Variants of an antibody Fv against a plant ubiquitin-like domain

The binder, an antibody Fv, covered a patch of β-strands and adjoining loops on a ubiquitin-like domain-containing protein from flowering plants (Mesangiospermae). This surface mixed hydrophobic and charged side chains and included the C-terminal stretch of the sequence used.

Target sequence: MRKRLMQAMYIRVKRNKTTYFIQCDPTETTLSIKQKLHSLVDQPPGNQQLILLATTEVVLDDSKTLADQKVENDAVVALTLRKGFVLL

Starting Fv: VH: EVQLVQSGAEVKKPGESLKISCKGSGYIFVIYMIGWVRQMPGKGLEWMGIIDANDSRTRYSPSFQGQVTISADKSITTAYLQWSSLKASDTAMYYCARLDTVEVRGFDYWGQGTLVTVSS VL: DIVMTQTPLSSPVTLGQPASISCRSSQSLVDSDGDIYLSWLQQRPGQPPRLLIYKASDRFSGVPDRFSGSGAGTDFTLKISRVEAEDVGVYYCMQTKQLDLTFGGGTKVEIK

Modelled complex:
Amino acid sequence: MRKRLMQAMYIRVKRNKTTYFIQCDPTETTLSIKQKLHSLVDQPPGNQQLILLATTEVVLDDSKTLADQKVENDAVVALTLRKGFVLL
Amino acid sequence: EVQLVQSGAEVKKPGESLKISCKGSGYIFVIYMIGWVRQMPGKGLEWMGIIDANDSRTRYSPSFQGQVTISADKSITTAYLQWSSLKASDTAMYYCARLDTVEVRGFDYWGQGTLVTVSS
Amino acid sequence: DIVMTQTPLSSPVTLGQPASISCRSSQSLVDSDGDIYLSWLQQRPGQPPRLLIYKASDRFSGVPDRFSGSGAGTDFTLKISRVEAEDVGVYYCMQTKQLDLTFGGGTKVEIK
């Protein structure tokens, strides 16, 4: 019965001097994580960039799950904000 | 030990093509944007454009739109500025600089510059 | 575009005396989070620019404490409390609040 309870995970989202501990599930998308962060940082997902800080640094894709991007329990993820910028 | 190392000085003739490079090291390249800045002899700084190092999306200054191409190759942590046909008025110093949006530092690290001289 | 206007154009200063450089933006550089998107750069003769001050008042790593920045909104000041010979160069303010990114016209600091 049991893998569901073992699948609960946390990530550490770091912005400036603040760390947000986000409870999540490996099947959630990056966009879902950004939606949780929206109220914490007062910035919509479109202004957010999440970077997995693992053995290689990977910008997380909104449409992919945490598992597909190899985001593991207790992973450190940097949050940056790109307010006001529109690139082609 | 963040570094941006640019390719060497260039002496060219009008009509020739050129691609200069800016290699980043000592930091996570894909987190930052890279900007290109022109400084004509004895003049101030002019922003030419900026590139997202992760996905290569760009924004050009209106003055430089269509005049140059900015690109990046994240596999070798390098950004590029290129001209298809140089003009004498392109004679200037060209800098690359890293844009920091994490600590809101603006252009926090700069390359050493690439002097481009275009003359017949 | 946010226009950045610097004064003076040139600031000759006696060694050991203070210098003050002004920068004015055509729009507020403060966002809703209170972040201030104003940086000061120094360009010594023959060298690339380097960052001195960010967020209007925060000193970048390795910058001596004789450099200080102040201001909010649209009016900003860079001060050098006691000018040294190595401070000769051109100083630029820059905004990174929005594209297109813009620089001030520069202020030359020189020893008289």

Numbering is sequential along each chain, not by an antibody scheme. Binder residues are marked HC (heavy chain) or LC (light chain), and unmarked residues belong to the target. All structures and effects on binding came from computation rather than experiment.

In the starting model, HC Ile28, HC Val30, HC Ile31 and HC Asn54 lay on the target's strands. Along the target's C-terminal loop, Arg82 paired with HC Asp52, Lys83 paired with LC Asp31 and LC Asp33, and Phe85 and Leu87 rested against mostly hydrophobic binder residues. Each round began from the best design so far and was compared with it, and mutations were carried forward only where stated.

In round 1, HC R57D/LC D100P lowered predicted affinity. HC Arg57, in CDR-H2, had lain against Leu87, whereas LC Asp100, in CDR-L3, had no stable contact. The variant could not be placed reliably on the target, and the two effects could not be separated.

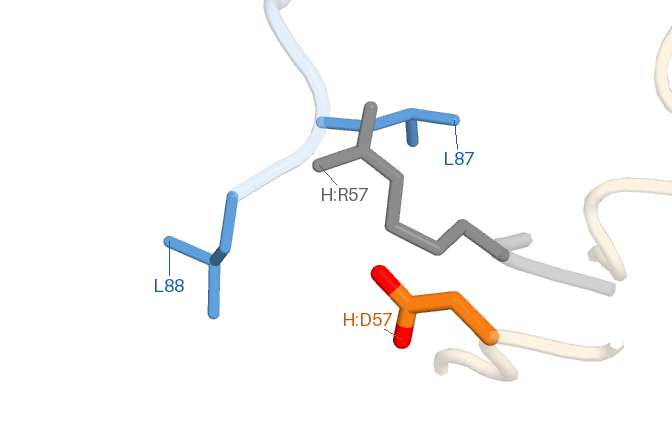
HC R57D beside target Leu87 and Leu88, with the old side chain gray, the new one orange and target residues blue. In every panel, a dashed line is a polar contact in that particular model; the text counts only contacts that most of the models share.

In round 2, HC V30W/LC L99Y was predicted to impair binding. HC Val30 (CDR-H1) had touched Val59, and LC Leu99 (CDR-L3) had touched Phe85. The larger rings may have crowded these sites, but the binding geometry was too uncertain to tell.

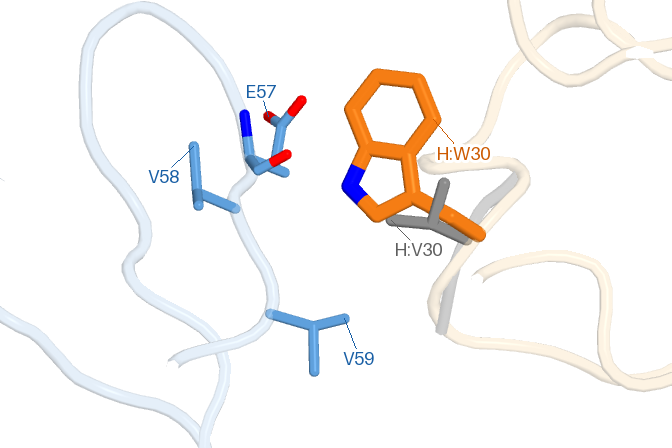
HC V30W near target Glu57, Val58 and Val59, with the variant superimposed on the earlier design's pose.

Round 3 introduced HC T101Y, and predicted affinity fell. This CDR-H3 threonine had only grazed Leu81 and Arg82. Tyrosine may have been too bulky there, although no dependable model of its contacts emerged.

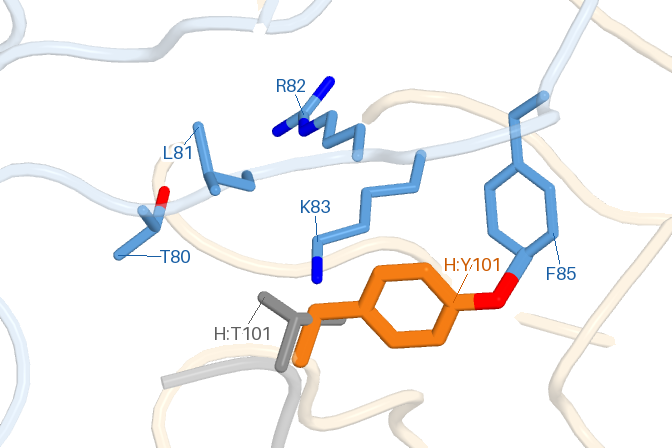
HC T101Y with target Thr80 to Lys83 and Phe85.

Round 4 introduced HC V102E, and predicted affinity rose sharply. The CDR-H3 valine had scarcely reached Thr80, whereas glutamate formed a salt bridge with Arg15 and rested against Thr80 and Leu81. Pairing with this basic strand residue probably outweighed the loss of the bridge between LC Asp31 and Lys83. The mutation was carried forward.

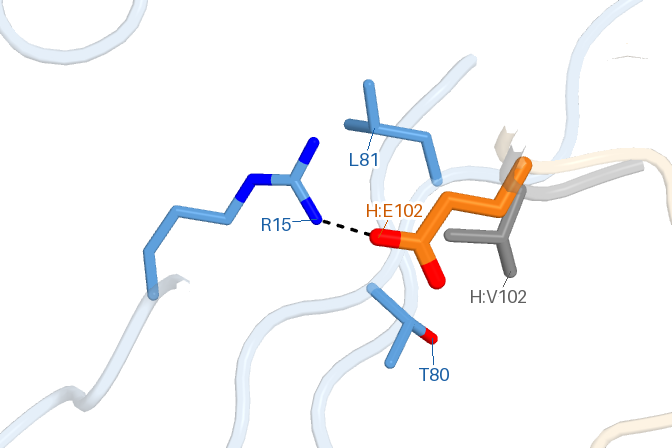
HC V102E with target Arg15, Thr80 and Leu81, the old binder superimposed on the new pose.

In round 5, HC T101Y, now beside HC Glu102, was predicted to be severely damaging. In this background the threonine lay against Arg82 and shared a main-chain hydrogen bond with Lys83. Tyrosine kept only the Arg82 contact, and HC Glu102 lost Leu81, although LC Asp31 regained its salt bridge. The ring probably disturbed the close fit of CDR-H3 along the target backbone.

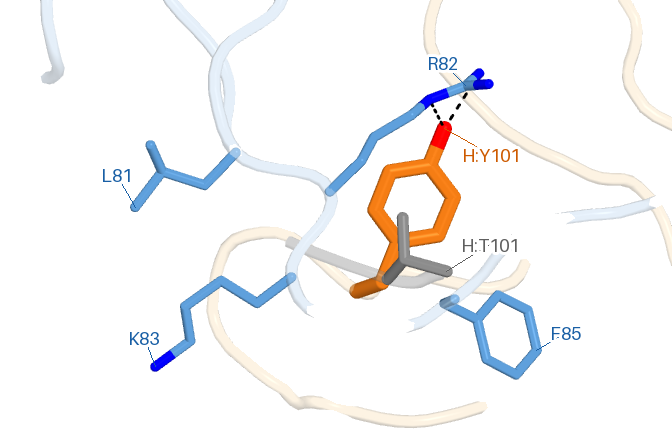
HC T101Y with target Leu81, Arg82, Lys83 and Phe85.

In round 6, HC M33Y/D52E left predicted affinity essentially unchanged. HC Tyr33, in CDR-H1, touched Arg82, Phe85 and Leu87 as methionine had, and HC Glu52, in CDR-H2, preserved the salt bridge to Arg82. Added contacts of HC Arg59 with Leu87 and HC Val104 with Lys83 brought no evident benefit, and the pair was not kept.

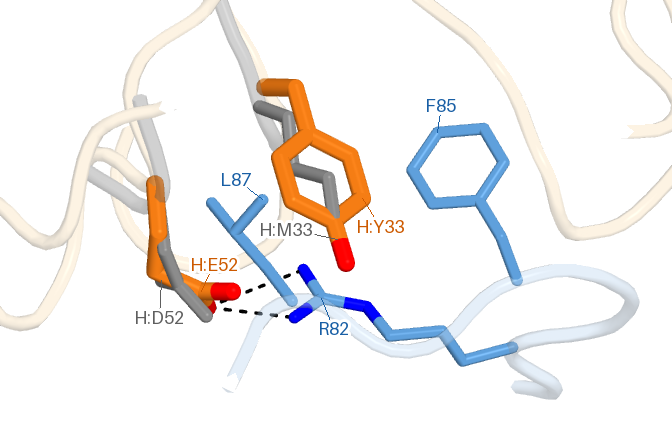
HC M33Y/D52E with target Arg82, Phe85 and Leu87.

With HC R57Y in round 7, the modelled interface deteriorated. The arginine had both lain against Leu87 and hydrogen-bonded to its backbone, while tyrosine found no lasting partner. HC Met33 and HC Ile50 also lost Leu87, and HC Met33 lost Arg82, suggesting that the long, flexible arginine helped hold the target's tail in place.

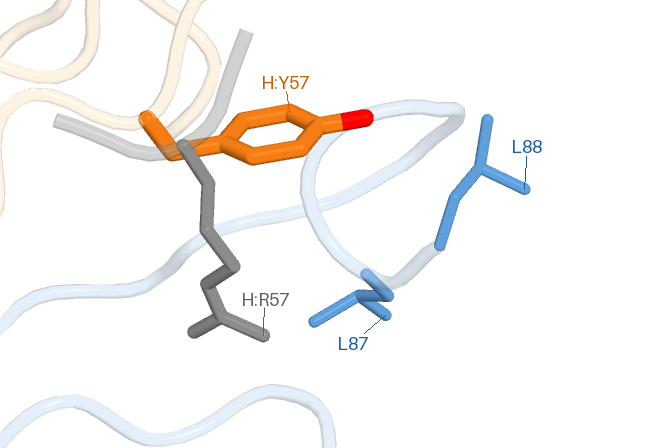
HC R57Y beside target Leu87 and Leu88.

In round 8, HC I50W caused a steep fall in predicted affinity. The CDR-H2 isoleucine had contacted Leu87, but tryptophan met Phe85 instead. HC Met33 parted from Leu87, LC Leu101 from Phe85, and HC Val30 from Val59. The indole was probably too large for the space around the two hydrophobic loop residues.

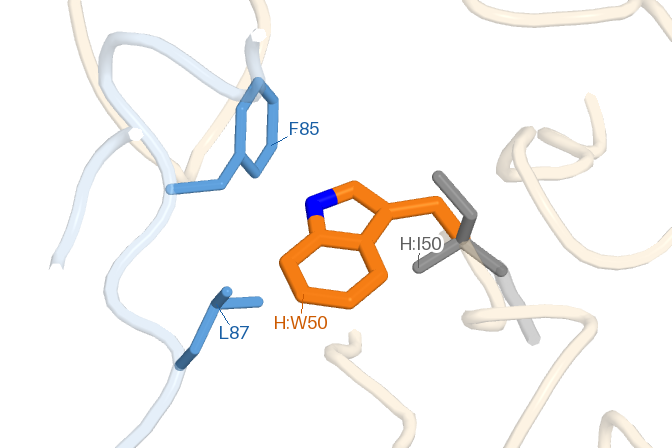
HC I50W with target Phe85 and Leu87.

Round 9 tested HC R57N/LC Y37D, which was predicted to impair binding. HC Asn57 still touched Leu87 but lacked the hydrogen bond to its backbone. LC Tyr37, in CDR-L1, had contacted Gly84 and hydrogen-bonded to its backbone, and aspartate did neither. Elsewhere, Phe85 exchanged HC Met33 for HC Thr101, and the HC Val30 backbone gained a hydrogen bond to Arg82. Either mutation could have caused the decline.

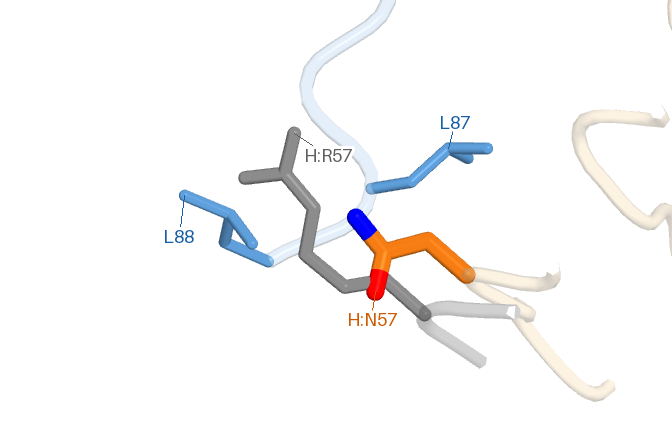
HC R57N beside target Leu87 and Leu88.

In round 10, LC D35Q was predicted to be tolerated, with no net gain. This CDR-L1 position lost its salt bridge to Lys83, LC Leu101 lost Phe85, and HC Arg57 lost its hydrogen bond to Leu87. New contacts of HC Arg57 and HC Thr58 with Leu88, and of the HC Ile31 backbone with Gln49, may have compensated. The mutation was not retained.

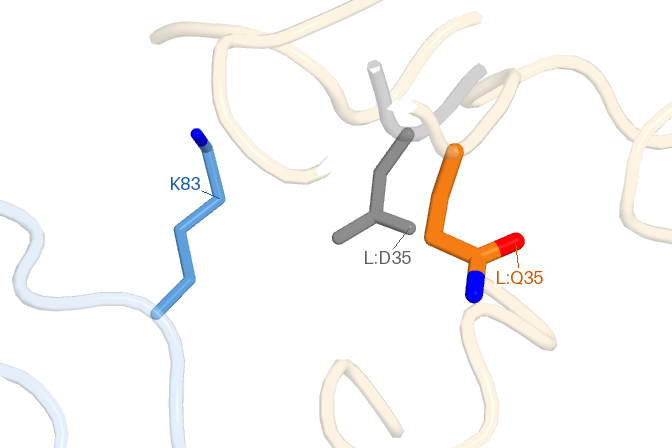
LC D35Q beside target Lys83.

Round 11 tested HC R57D alone, and predicted affinity fell. Aspartate made neither of the arginine's contacts with Leu87. As with tyrosine, HC Met33 and HC Ile50 lost Leu87, and HC Met33 lost Arg82. A short carboxylate cannot donate the hydrogen bond that arginine did, and it probably offered the leucine little nonpolar surface.

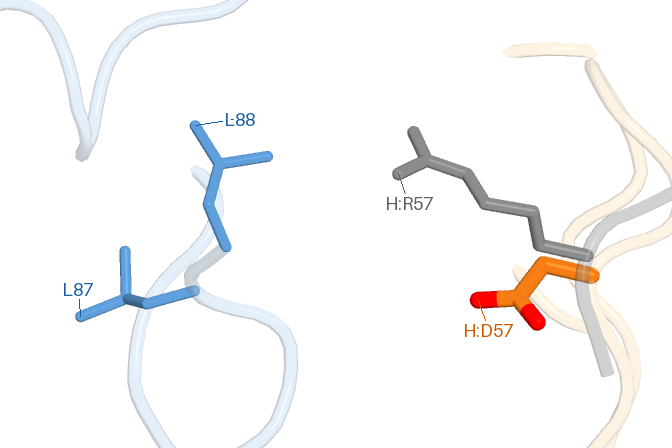
HC R57D beside target Leu87 and Leu88.

In round 12, HC M33F/E102D was predicted to improve binding. HC Phe33 retained Arg82 and Leu87, though not Phe85 in this model. HC Asp102 kept the Arg15 salt bridge and the Thr80 contact, and replaced packing against Leu81 with main-chain and side-chain hydrogen bonds to its backbone. HC Thr101 also bonded to that backbone and reached Phe85, while LC Asp31 again paired with Lys83. The shorter acid may have drawn CDR-H3 closer, but neither mutation was tested alone. Both were carried forward.

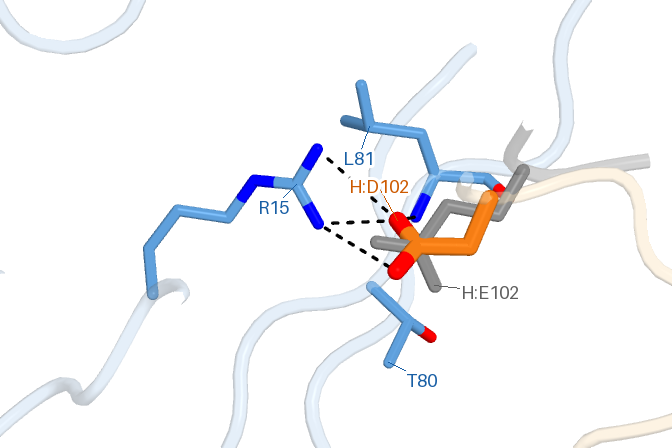
HC E102D with target Arg15, Thr80 and Leu81.

In round 13, LC Y37Q was predicted to be advantageous. By then the tyrosine only brushed Lys83, and glutamine made no persistent contact. HC Thr101 gained a contact with Arg82, but the contacts did not clearly explain the improvement. The mutation was kept.

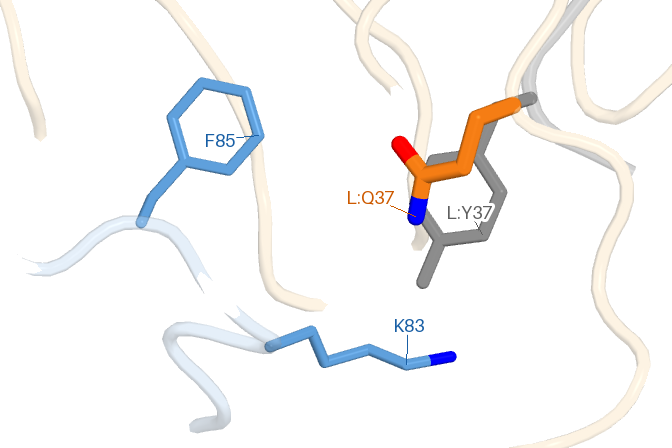
LC Y37Q near target Lys83 and Phe85.

With LC L101V in round 14, the modelled interface deteriorated. The CDR-L3 leucine had rested against Phe85, and valine lost that contact. Although also hydrophobic, it was apparently too short to reach the ring.

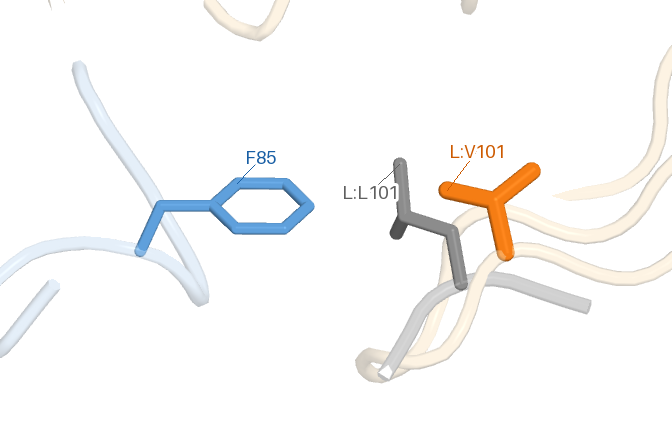
LC L101V near target Phe85.

In round 15, HC D52S lowered predicted affinity. The salt bridge to Arg82 became a hydrogen bond from a neutral hydroxyl, and a new bond between the HC Ile31 backbone and Gln49 did not make up for it. Together with the glutamate tolerated in round 6, this suggested that negative charge mattered here.

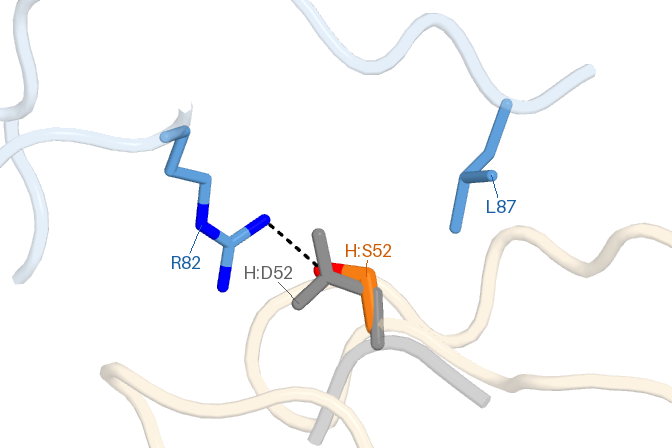
HC D52S with target Arg82 and Leu87.

The best design overall was that of round 13, carrying HC M33F/V102D and LC Y37Q relative to the start. Its predicted binding was far better than that of the starting Fv, and its interface was modelled with moderate confidence.

Final Fv: VH: EVQLVQSGAEVKKPGESLKISCKGSGYIFVIYFIGWVRQMPGKGLEWMGIIDANDSRTRYSPSFQGQVTISADKSITTAYLQWSSLKASDTAMYYCARLDTDEVRGFDYWGQGTLVTVSS VL: DIVMTQTPLSSPVTLGQPASISCRSSQSLVDSDGDIQLSWLQQRPGQPPRLLIYKASDRFSGVPDRFSGSGAGTDFTLKISRVEAEDVGVYYCMQTKQLDLTFGGGTKVEIK

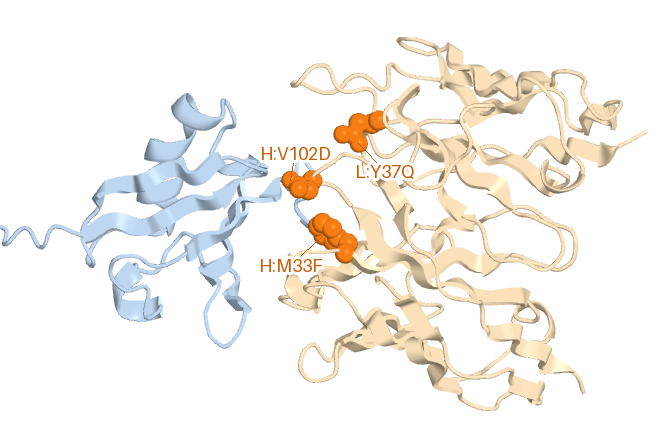
The whole final complex, with the target pale blue, the binder pale orange and side chains that differ from the start as orange spheres.

Overall, the predictions favored acidic side chains facing the target's basic residues: aspartate or glutamate at HC 102 for Arg15, and an acid at HC 52 for Arg82. CDR-L1 aspartates surrounded Lys83, although LC Asp35 appeared dispensable. Phe85 and Leu87 were best served by hydrophobic partners of fitting size, including HC Ile50 and LC Leu101, with room for an aromatic ring at HC 33. Arginine was preferred at HC 57 beside Leu87, threonine at HC 101 along the target backbone, and glutamine over tyrosine at LC 37. The predictions argued against bulky rings at HC 50 and HC 101, a shorter side chain at LC 101, loss of the charge at HC 52, and tyrosine or aspartate at HC 57.